The target is a permease prefix domain 1-containing protein from Oscillibacter valericigenes, possibly a single domain of it: MTRGEYIREVSASLKRLTKREREAIRRELDGHMEDHMESLRELGYDEELAEERTIAAMGDPEEVGRELNKQYPFR

The starting design is a 114-residue nanobody: QVQLVESGGGLVQVGGSLRLSCVVSGSDFSISTVGWYRQAPGKRREMVADITSDGDAAYAGSVKGRFTISRDNAKKTSYLQMNNVKPEDTGVYYCRLLSPFSYWGQGTQVTVSS

Predicted structure:
């Protein structure tokens, strides 16, 4: 699974948010994951291993999506 | 509301040991990776260690073999065991949750004296 695939899976679980809100979440998650990948590269992980560990660190995309839905108001 | 509270900091002599704790509330701790970071005065905040939800740990080279990160999901707590501390370990230690977004604690001061 790639970082892009992960973010798409989380985004797919955000059923009640607007297009703008989903895009903002995608950007925030992308920046988040890049920041963590940088930390892992500083520890000596190559790009592939840093991506793999970052995805593991974020957790199950459906669970993450459910947690995010709780933090956004219904419309 | 997500809150992270670090504790256990203080003064420790070179070669000594200290255990830091990070208690988390307001989130699903069990699904998130916990990271420990530190910041010395005038320096960038740097990663010290992280631990995944299933217990896989990674360490900065400067602390490998001396520090141990762990977690207790039932208590929503992560620990950083600092052994054989050195002057360069002095700084403010922060815990961080990574999922769904990044959440930080307020930090706990560790001061290593000779």
């Amino acid at each position: 699974m790639t970082r892009g695939e992960y973010i798409r899976e989380v985004s797919a679980s955000l059923k009640r948010l607007t297009k703008r809100e989903r895009e903002a979440i995608r950007r925030e998650l992308d920046g988040h994951m890049e920041d963590h990948m940088e930390s892992l590269r500083e520890l000596g992980y190559d790009e592939e291993l840093a991506e793999e560990r970052t995805i593991a660190a974020m957790g199950d995309p459906e669970e993450v999506g459910r947690e995010l839905n709780k933090q956004y108001p219904f419309r | 509301q997500v809150q992270l509270v670090e504790s256990g900091g203080g003064l420790v002599q070179v070669g000594g040991s200290l255990r830091l704790s990070c208690v988390v509330s307001g989130s699903d701790f069990s699904i998130s990776t916990v990271g420990w970071y530190r910041q010395a005065p005038g320096k960038r905040r740097e990663m010290v260690a992280d631990i995944t939800s299933d217990g896989d740990a990674a360490y900065a080279g400067s602390v490998k073999g001396r520090f141990t990160i762990s977690r207790d999901n039932a208590k929503k707590t992560s620990y950083l065991q600092m052994n054989n501390v050195k002057p360069e370990d002095t700084g403010v230690y922060y815990c961080r949750l990574l999922s769904p977004f990044s959440y930080w604690g307020q930090g706990t001061q560790v001061t290593v004296s000779s």

All structures and binding effects here are computed, not measured. Numbering runs sequentially along each chain and follows no antibody scheme.

The nanobody sits on a largely helical surface. Its CDR3, from Leu98 to Ser102, covers target His32, His36, Met58, Glu67 and Leu68, while CDR1 meets target Ala57 and Glu63. Salt bridges join binder Arg96 to target Asp35, and binder Asp50 and Asp56 to target Arg53. Framework Met47 and Ala60 rest against target Leu43.

Each mutant is built on and compared with the working design, the best so far.

## Mutant 1

Ser27Asn/Tyr59Phe/Tyr103Asn is predicted to weaken binding. The original residues only graze target Glu67, Leu43 and Gln71, respectively. The mutant cannot be placed reliably, and such marginal contacts do not explain the loss.

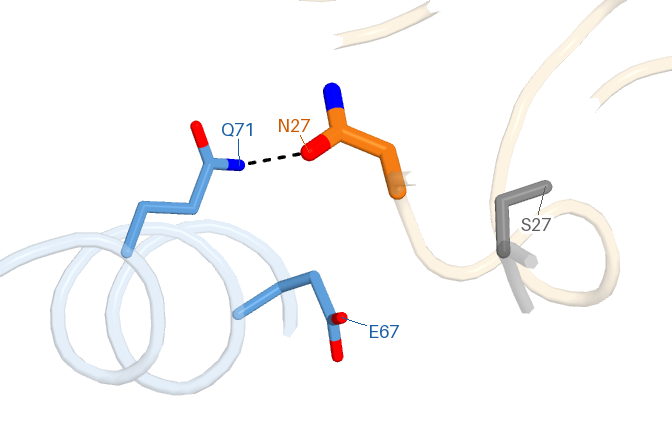
Ser27Asn near target Glu67 and Gln71, with the old side chain gray, the new one orange and target residues blue. In every panel, a dashed line is a polar contact in that particular model; the text goes by what most predictions agree on, which may be fewer bonds.

## Mutant 2

Asp28Phe/Ser99Trp comes out behind in the prediction. Binder Asp28 hardly reaches target Glu67, whereas Ser99 lies against target Met58 and hydrogen-bonds to its backbone. With no dependable model of the new rings, neither substitution can be singled out.

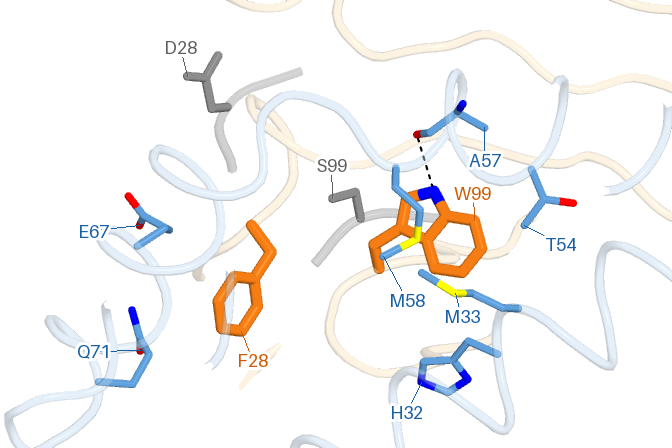
Ser99Trp and Asp28Phe, with target residues including His32, Met58 and Glu67.

## Mutant 3

The calculation strongly disfavors Ile31Lys/Leu98Lys/Phe101Tyr. Binder Ile31 originally contacts target Glu63, Leu98 covers target His36, and Phe101 nestles among target Glu28, Leu29, His32 and Leu68. The new arrangement is uncertain, but partly burying a lysine charge at position 98 may be costly.

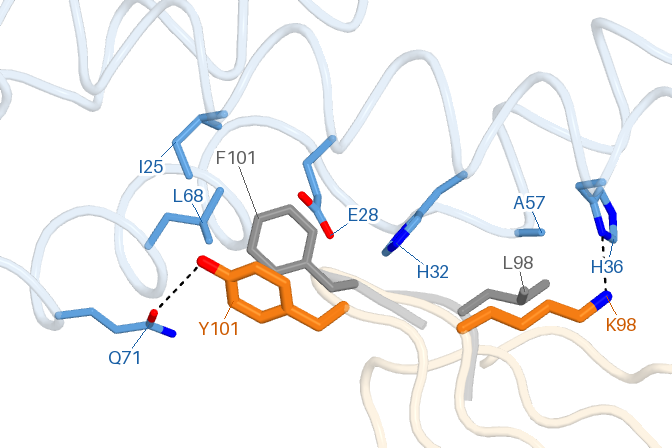
Phe101Tyr and Leu98Lys among target Glu28, His32, His36 and Leu68.

## Mutant 4

Ser99Met/Pro100Val is predicted to destabilize the complex. It removes the serine hydroxyl beside target Met58 and the proline ring against target Glu67 and Leu68. Proline restricts the backbone, so CDR3 may loosen, though no trustworthy pose confirms this.

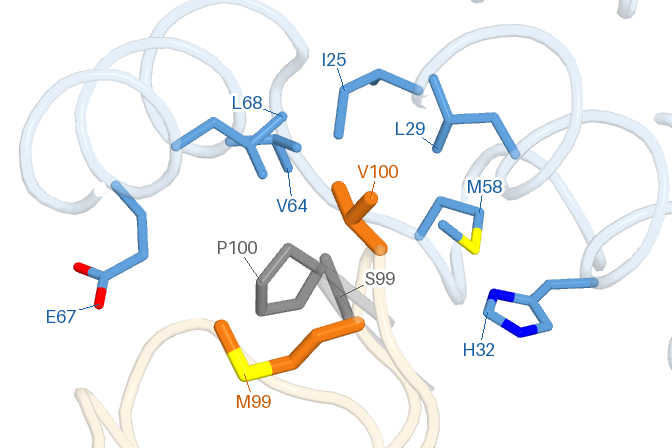
Pro100Val and Ser99Met beside target Met58, Val64, Glu67 and Leu68.

## Mutant 5

With Asp50Gly/Pro100Tyr, the modelled interface deteriorates sharply. Binder Asp50 hydrogen-bonds to target His36 and pairs with target Arg53, using a carboxylate that glycine lacks. Tyrosine may also crowd the proline's place at target Glu67 and Leu68, but its position is unresolved.

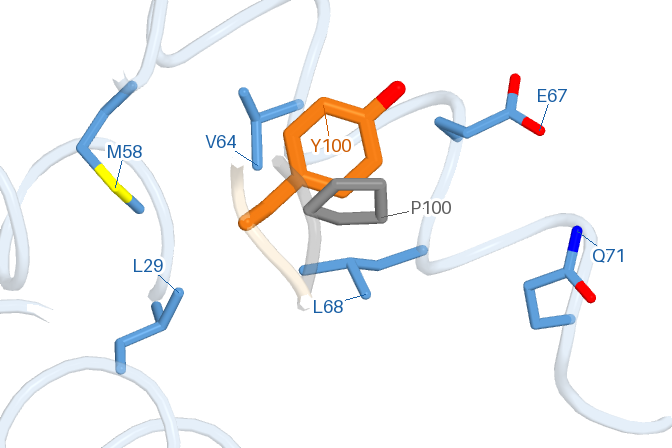
Pro100Tyr with target Val64, Glu67, Leu68 and their neighbors.

## Mutant 6

Pro100Ile/Phe101Met is disfavored by the calculation. Both original rings touch target Leu68, and binder Phe101 also reaches target Leu29 and His32. The replacements remain hydrophobic yet yield no clear binding mode, suggesting that nonpolar character alone is insufficient here.

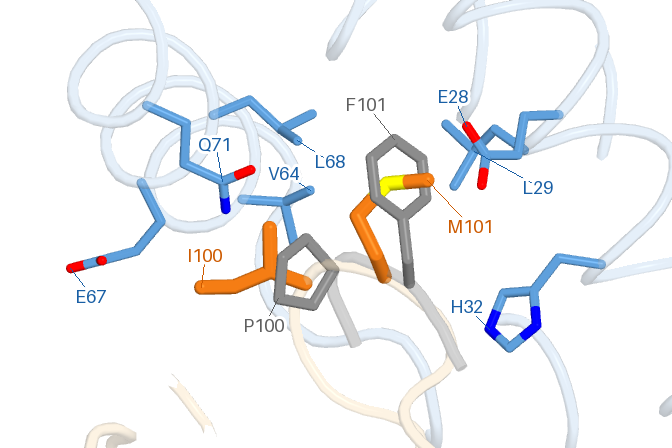
Pro100Ile and Phe101Met near target Leu29, His32, Glu67 and Leu68.

## Mutant 7

Thr33Ile/Leu98Pro is predicted to weaken binding greatly. Binder Thr33 hydrogen-bonds to the backbone of target Ala57, and the Leu98 backbone bonds to target His32. Isoleucine lacks a hydroxyl, while proline lacks an amide hydrogen and can distort a loop. Either could matter, but the mutant's placement is unreliable.

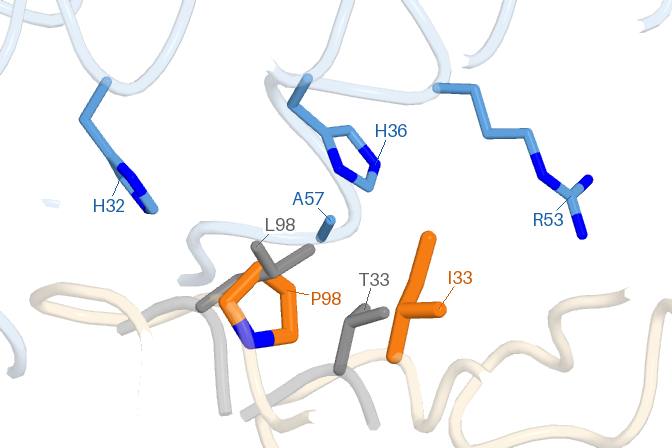
Leu98Pro and Thr33Ile with target His32, His36, Arg53 and Ala57.

## Mutant 8

Asp56His/Ser99Tyr falls far behind in the prediction, leaving the start as the working design. Histidine cannot reproduce the salt bridge from binder Asp56 to target Arg53, and tyrosine may be unable to keep serine's bond to the target Met58 backbone. No firm pose is available to check either idea.

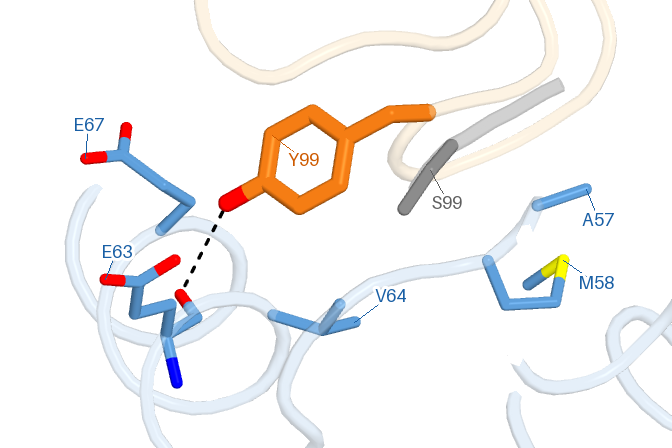
Ser99Tyr near target Met58, Glu63, Val64 and Glu67.

## Mutant 9

Thr33Asn/Leu98Phe/Ser99Trp is predicted to strengthen binding and becomes the working design. Binder Phe98 keeps leucine's backbone bond to target His32 and extends its packing from target His36 to His32, Ala57 and Met58. Binder Trp99 retains the bond to the target Met58 backbone and spreads over target Glu63, Val64 and Glu67.

Binder Asn33 still touches target Ala57 but loses threonine's hydrogen bonds. Elsewhere, binder Tyr37 gains a bond to target Ser39, Asp50 loses its bond to target His36, and Pro100 trades its packing on target Glu67 and Leu68 for a backbone bond to target His32. Broader aromatic coverage plausibly outweighs the losses, although Ser99Trp also appears in the disfavored mutant 2, so its partners matter.

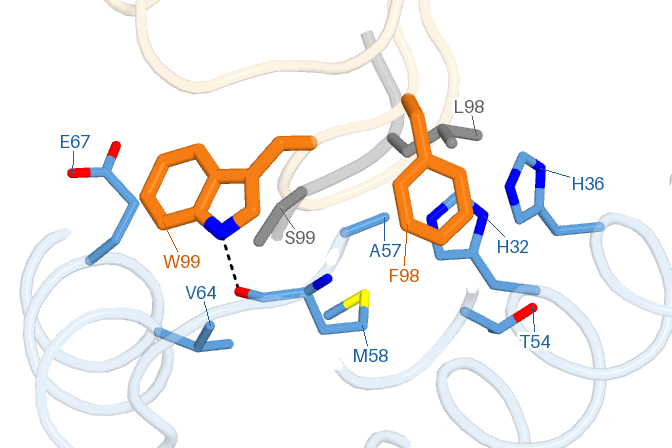
Leu98Phe and Ser99Trp among target His32, His36, Met58, Val64 and Glu67.

## Mutant 10

The modelled interface deteriorates with Arg96His/Phe101Asn. The binder loses its salt bridge to target Asp35 and the Phe101 packing around target Leu29 and Leu68. It adopts a different pose in which neither new residue holds a steady contact, suggesting that one or both originals help orient it.

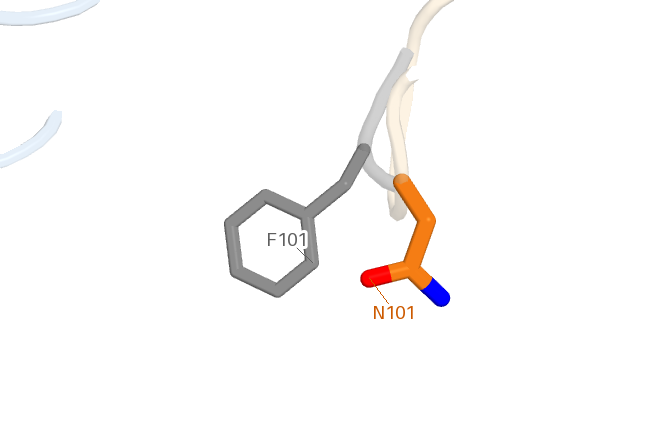
Phe101Asn, with the old binder laid onto the new pose and no target residue close enough to draw.

## Mutant 11

Ile31Val/Phe98Leu is predicted to destabilize the complex severely. Binder Ile31 has no persistent contact in the working design, so suspicion falls on removing the ring that spans target His32, His36, Ala57 and Met58. Leucine is accommodated in the starting design, but this combination gives no convincing pose.

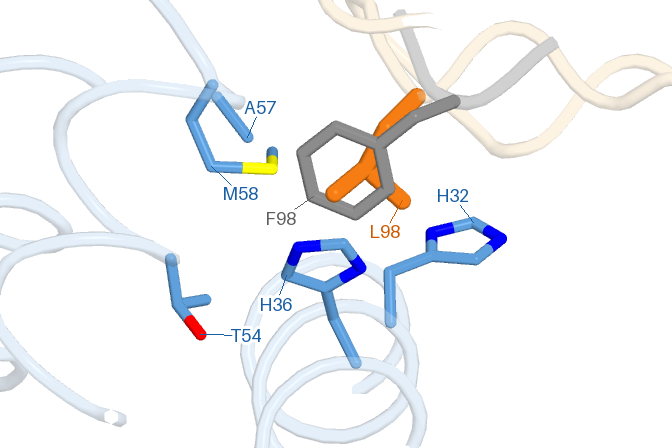
Phe98Leu with target His32, His36, Thr54, Ala57 and Met58.

## Mutant 12

Tyr59Ile/Trp99Gly comes out ahead in the prediction and is carried forward. Binder position 59 only brushes target Leu43, before and after. Gly99 gives up tryptophan's contacts and forms a backbone bond to target His32, while binder Phe98 loses its own bond to that histidine.

Binder Asn33 gains a hydrogen bond to target His36, and Asp50 adds contact with target Leu40 and a backbone bond to target Arg53. Binder Phe101 leaves target Glu28 and Leu29. Glycine's flexibility may let the interface resettle, compensating for the lost packing.

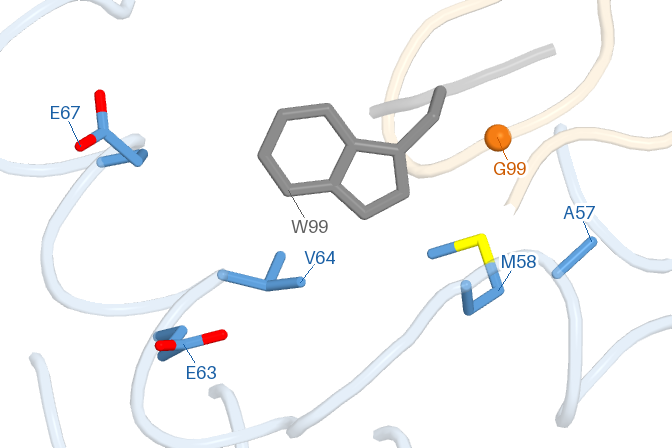
Trp99Gly beside target Met58, Glu63, Val64 and Glu67.

## Mutant 13

Asp50Leu/Phe98Leu is heavily disfavored by the calculation. It removes a charge paired with target Arg53 and the ring covering target His32, His36, Thr54, Ala57 and Met58. The new contacts cannot be assigned, but a second large loss involving Phe98Leu supports a role for that ring.

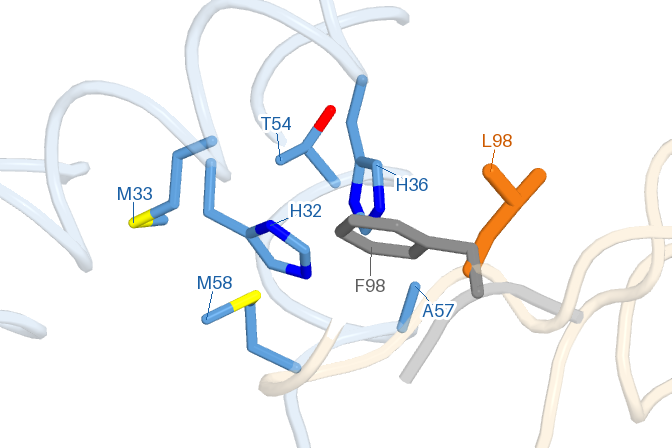
Phe98Leu amid target residues including His32, Met33, His36 and Met58.

## Mutant 14

The calculation favors Ile31Arg/Phe101His, which becomes the working design. Where isoleucine skims target Ala56 and Ala57, binder Arg31 forms a salt bridge with target Glu63. His101 gives up phenylalanine's contact with target Leu68 and just grazes target His32. Binder Tyr37 gains packing against target Ser39, and Asn33 loses its bond to target His36. The new charge pair is a likely source of the gain, though it is not tested alone.

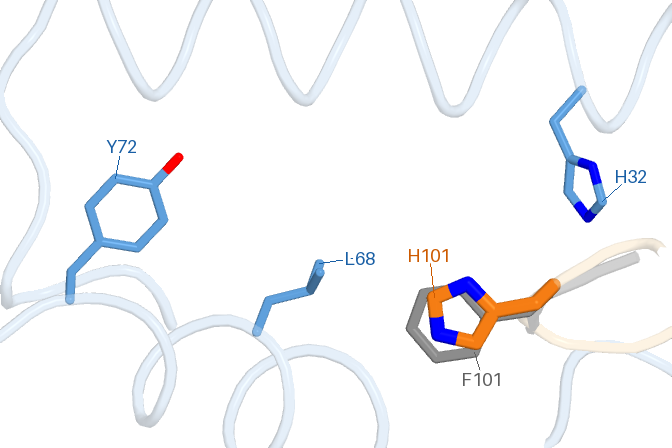
Phe101His near target His32, Leu68 and Tyr72.

## Mutant 15

Gly99Trp/Pro100Ala is predicted to stabilize the complex, and both substitutions are kept. Binder Trp99 preserves glycine's backbone bond to target His32, bonds to the target Met58 backbone, and again covers target Met58, Glu63, Val64 and Glu67. Ala100 touches target Glu67 in place of proline's contacts with target His32, Met58 and Val64, and binder Thr52 loses contact with target Arg53. A smaller, less constrained neighbor may help the indole fit.

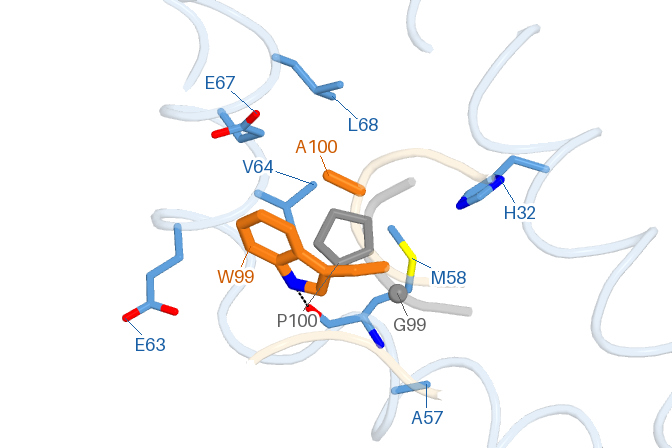
Gly99Trp and Pro100Ala with target His32, Met58, Glu63, Val64 and Glu67.

## Mutant 16

Predicted binding weakens markedly with Trp99Tyr/Ser102Tyr. Tyrosine probably cannot match the indole's combination of broad packing and a bond to the target Met58 backbone. Binder Ser102 only skirts target His32, where a ring might crowd the loop. The pose is too uncertain to separate these explanations.

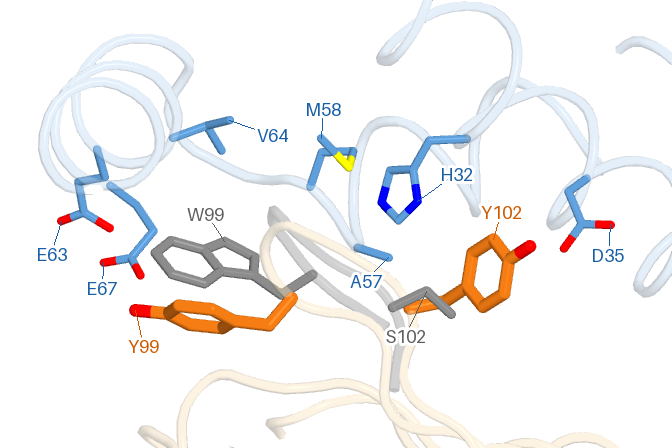
Trp99Tyr and Ser102Tyr, laid onto the earlier design's pose, near target His32, Asp35, Met58 and Glu67.

## Mutant 17

Asn33Tyr/Arg96Met comes out far behind in the prediction. In an altered pose, binder Tyr33 keeps asparagine's contact with target Ala57, leans on target Arg53 and hydrogen-bonds to target His36. Met96 makes no lasting contact. Losing the salt bridge to target Asp35 may outweigh the additions, echoing mutant 10.

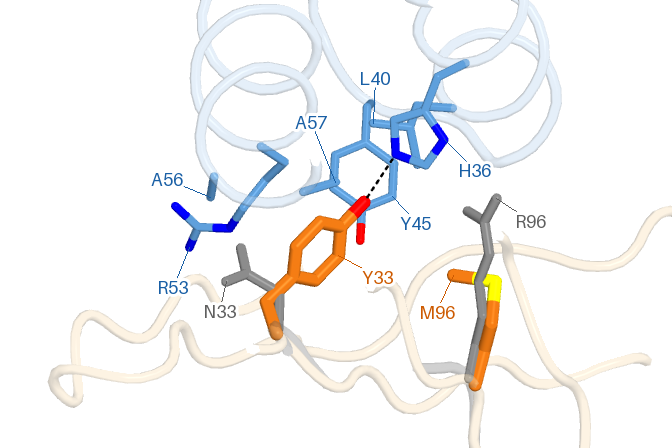
Asn33Tyr and Arg96Met, with the old binder laid onto the new pose, near target His36, Arg53 and Ala57.

## The final design

The best design overall is mutant 15: QVQLVESGGGLVQVGGSLRLSCVVSGSDFSRSNVGWYRQAPGKRREMVADITSDGDAAIAGSVKGRFTISRDNAKKTSYLQMNNVKPEDTGVYYCRLFWAHSYWGQGTQVTVSS

It carries Ile31Arg/Thr33Asn/Tyr59Ile/Leu98Phe/Ser99Trp/Pro100Ala/Phe101His and comes out far ahead of the start in the prediction, with a confidently modelled interface.

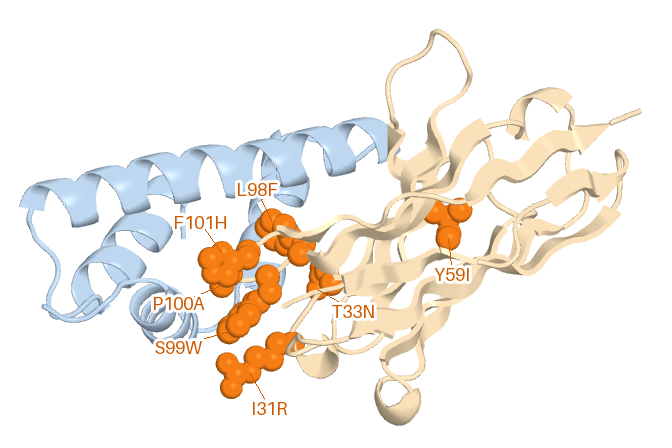
The whole final complex, with the target pale blue, the binder pale orange and side chains that differ from the start as orange spheres.

Because every mutant combines substitutions, preferences at single positions are inferences. The predictions favor an aromatic center in CDR3: Phe98 against target His32, His36 and Met58, and Trp99, next to a small Ala100, across target Met58, Val64 and Glu67. Glycine is also accommodated at binder position 99.

Around this center they favor complementary charges, with binder Arg96 facing target Asp35, Arg31 facing target Glu63, and Asp50 and Asp56 facing target Arg53. Framework Tyr37 and Met47 add contacts around target Ser39 and Leu43.

The predictions disfavor combinations that remove the charge at binder position 50, 56 or 96, put lysine or proline at 98, return Phe98 to leucine, or place tyrosine at 99.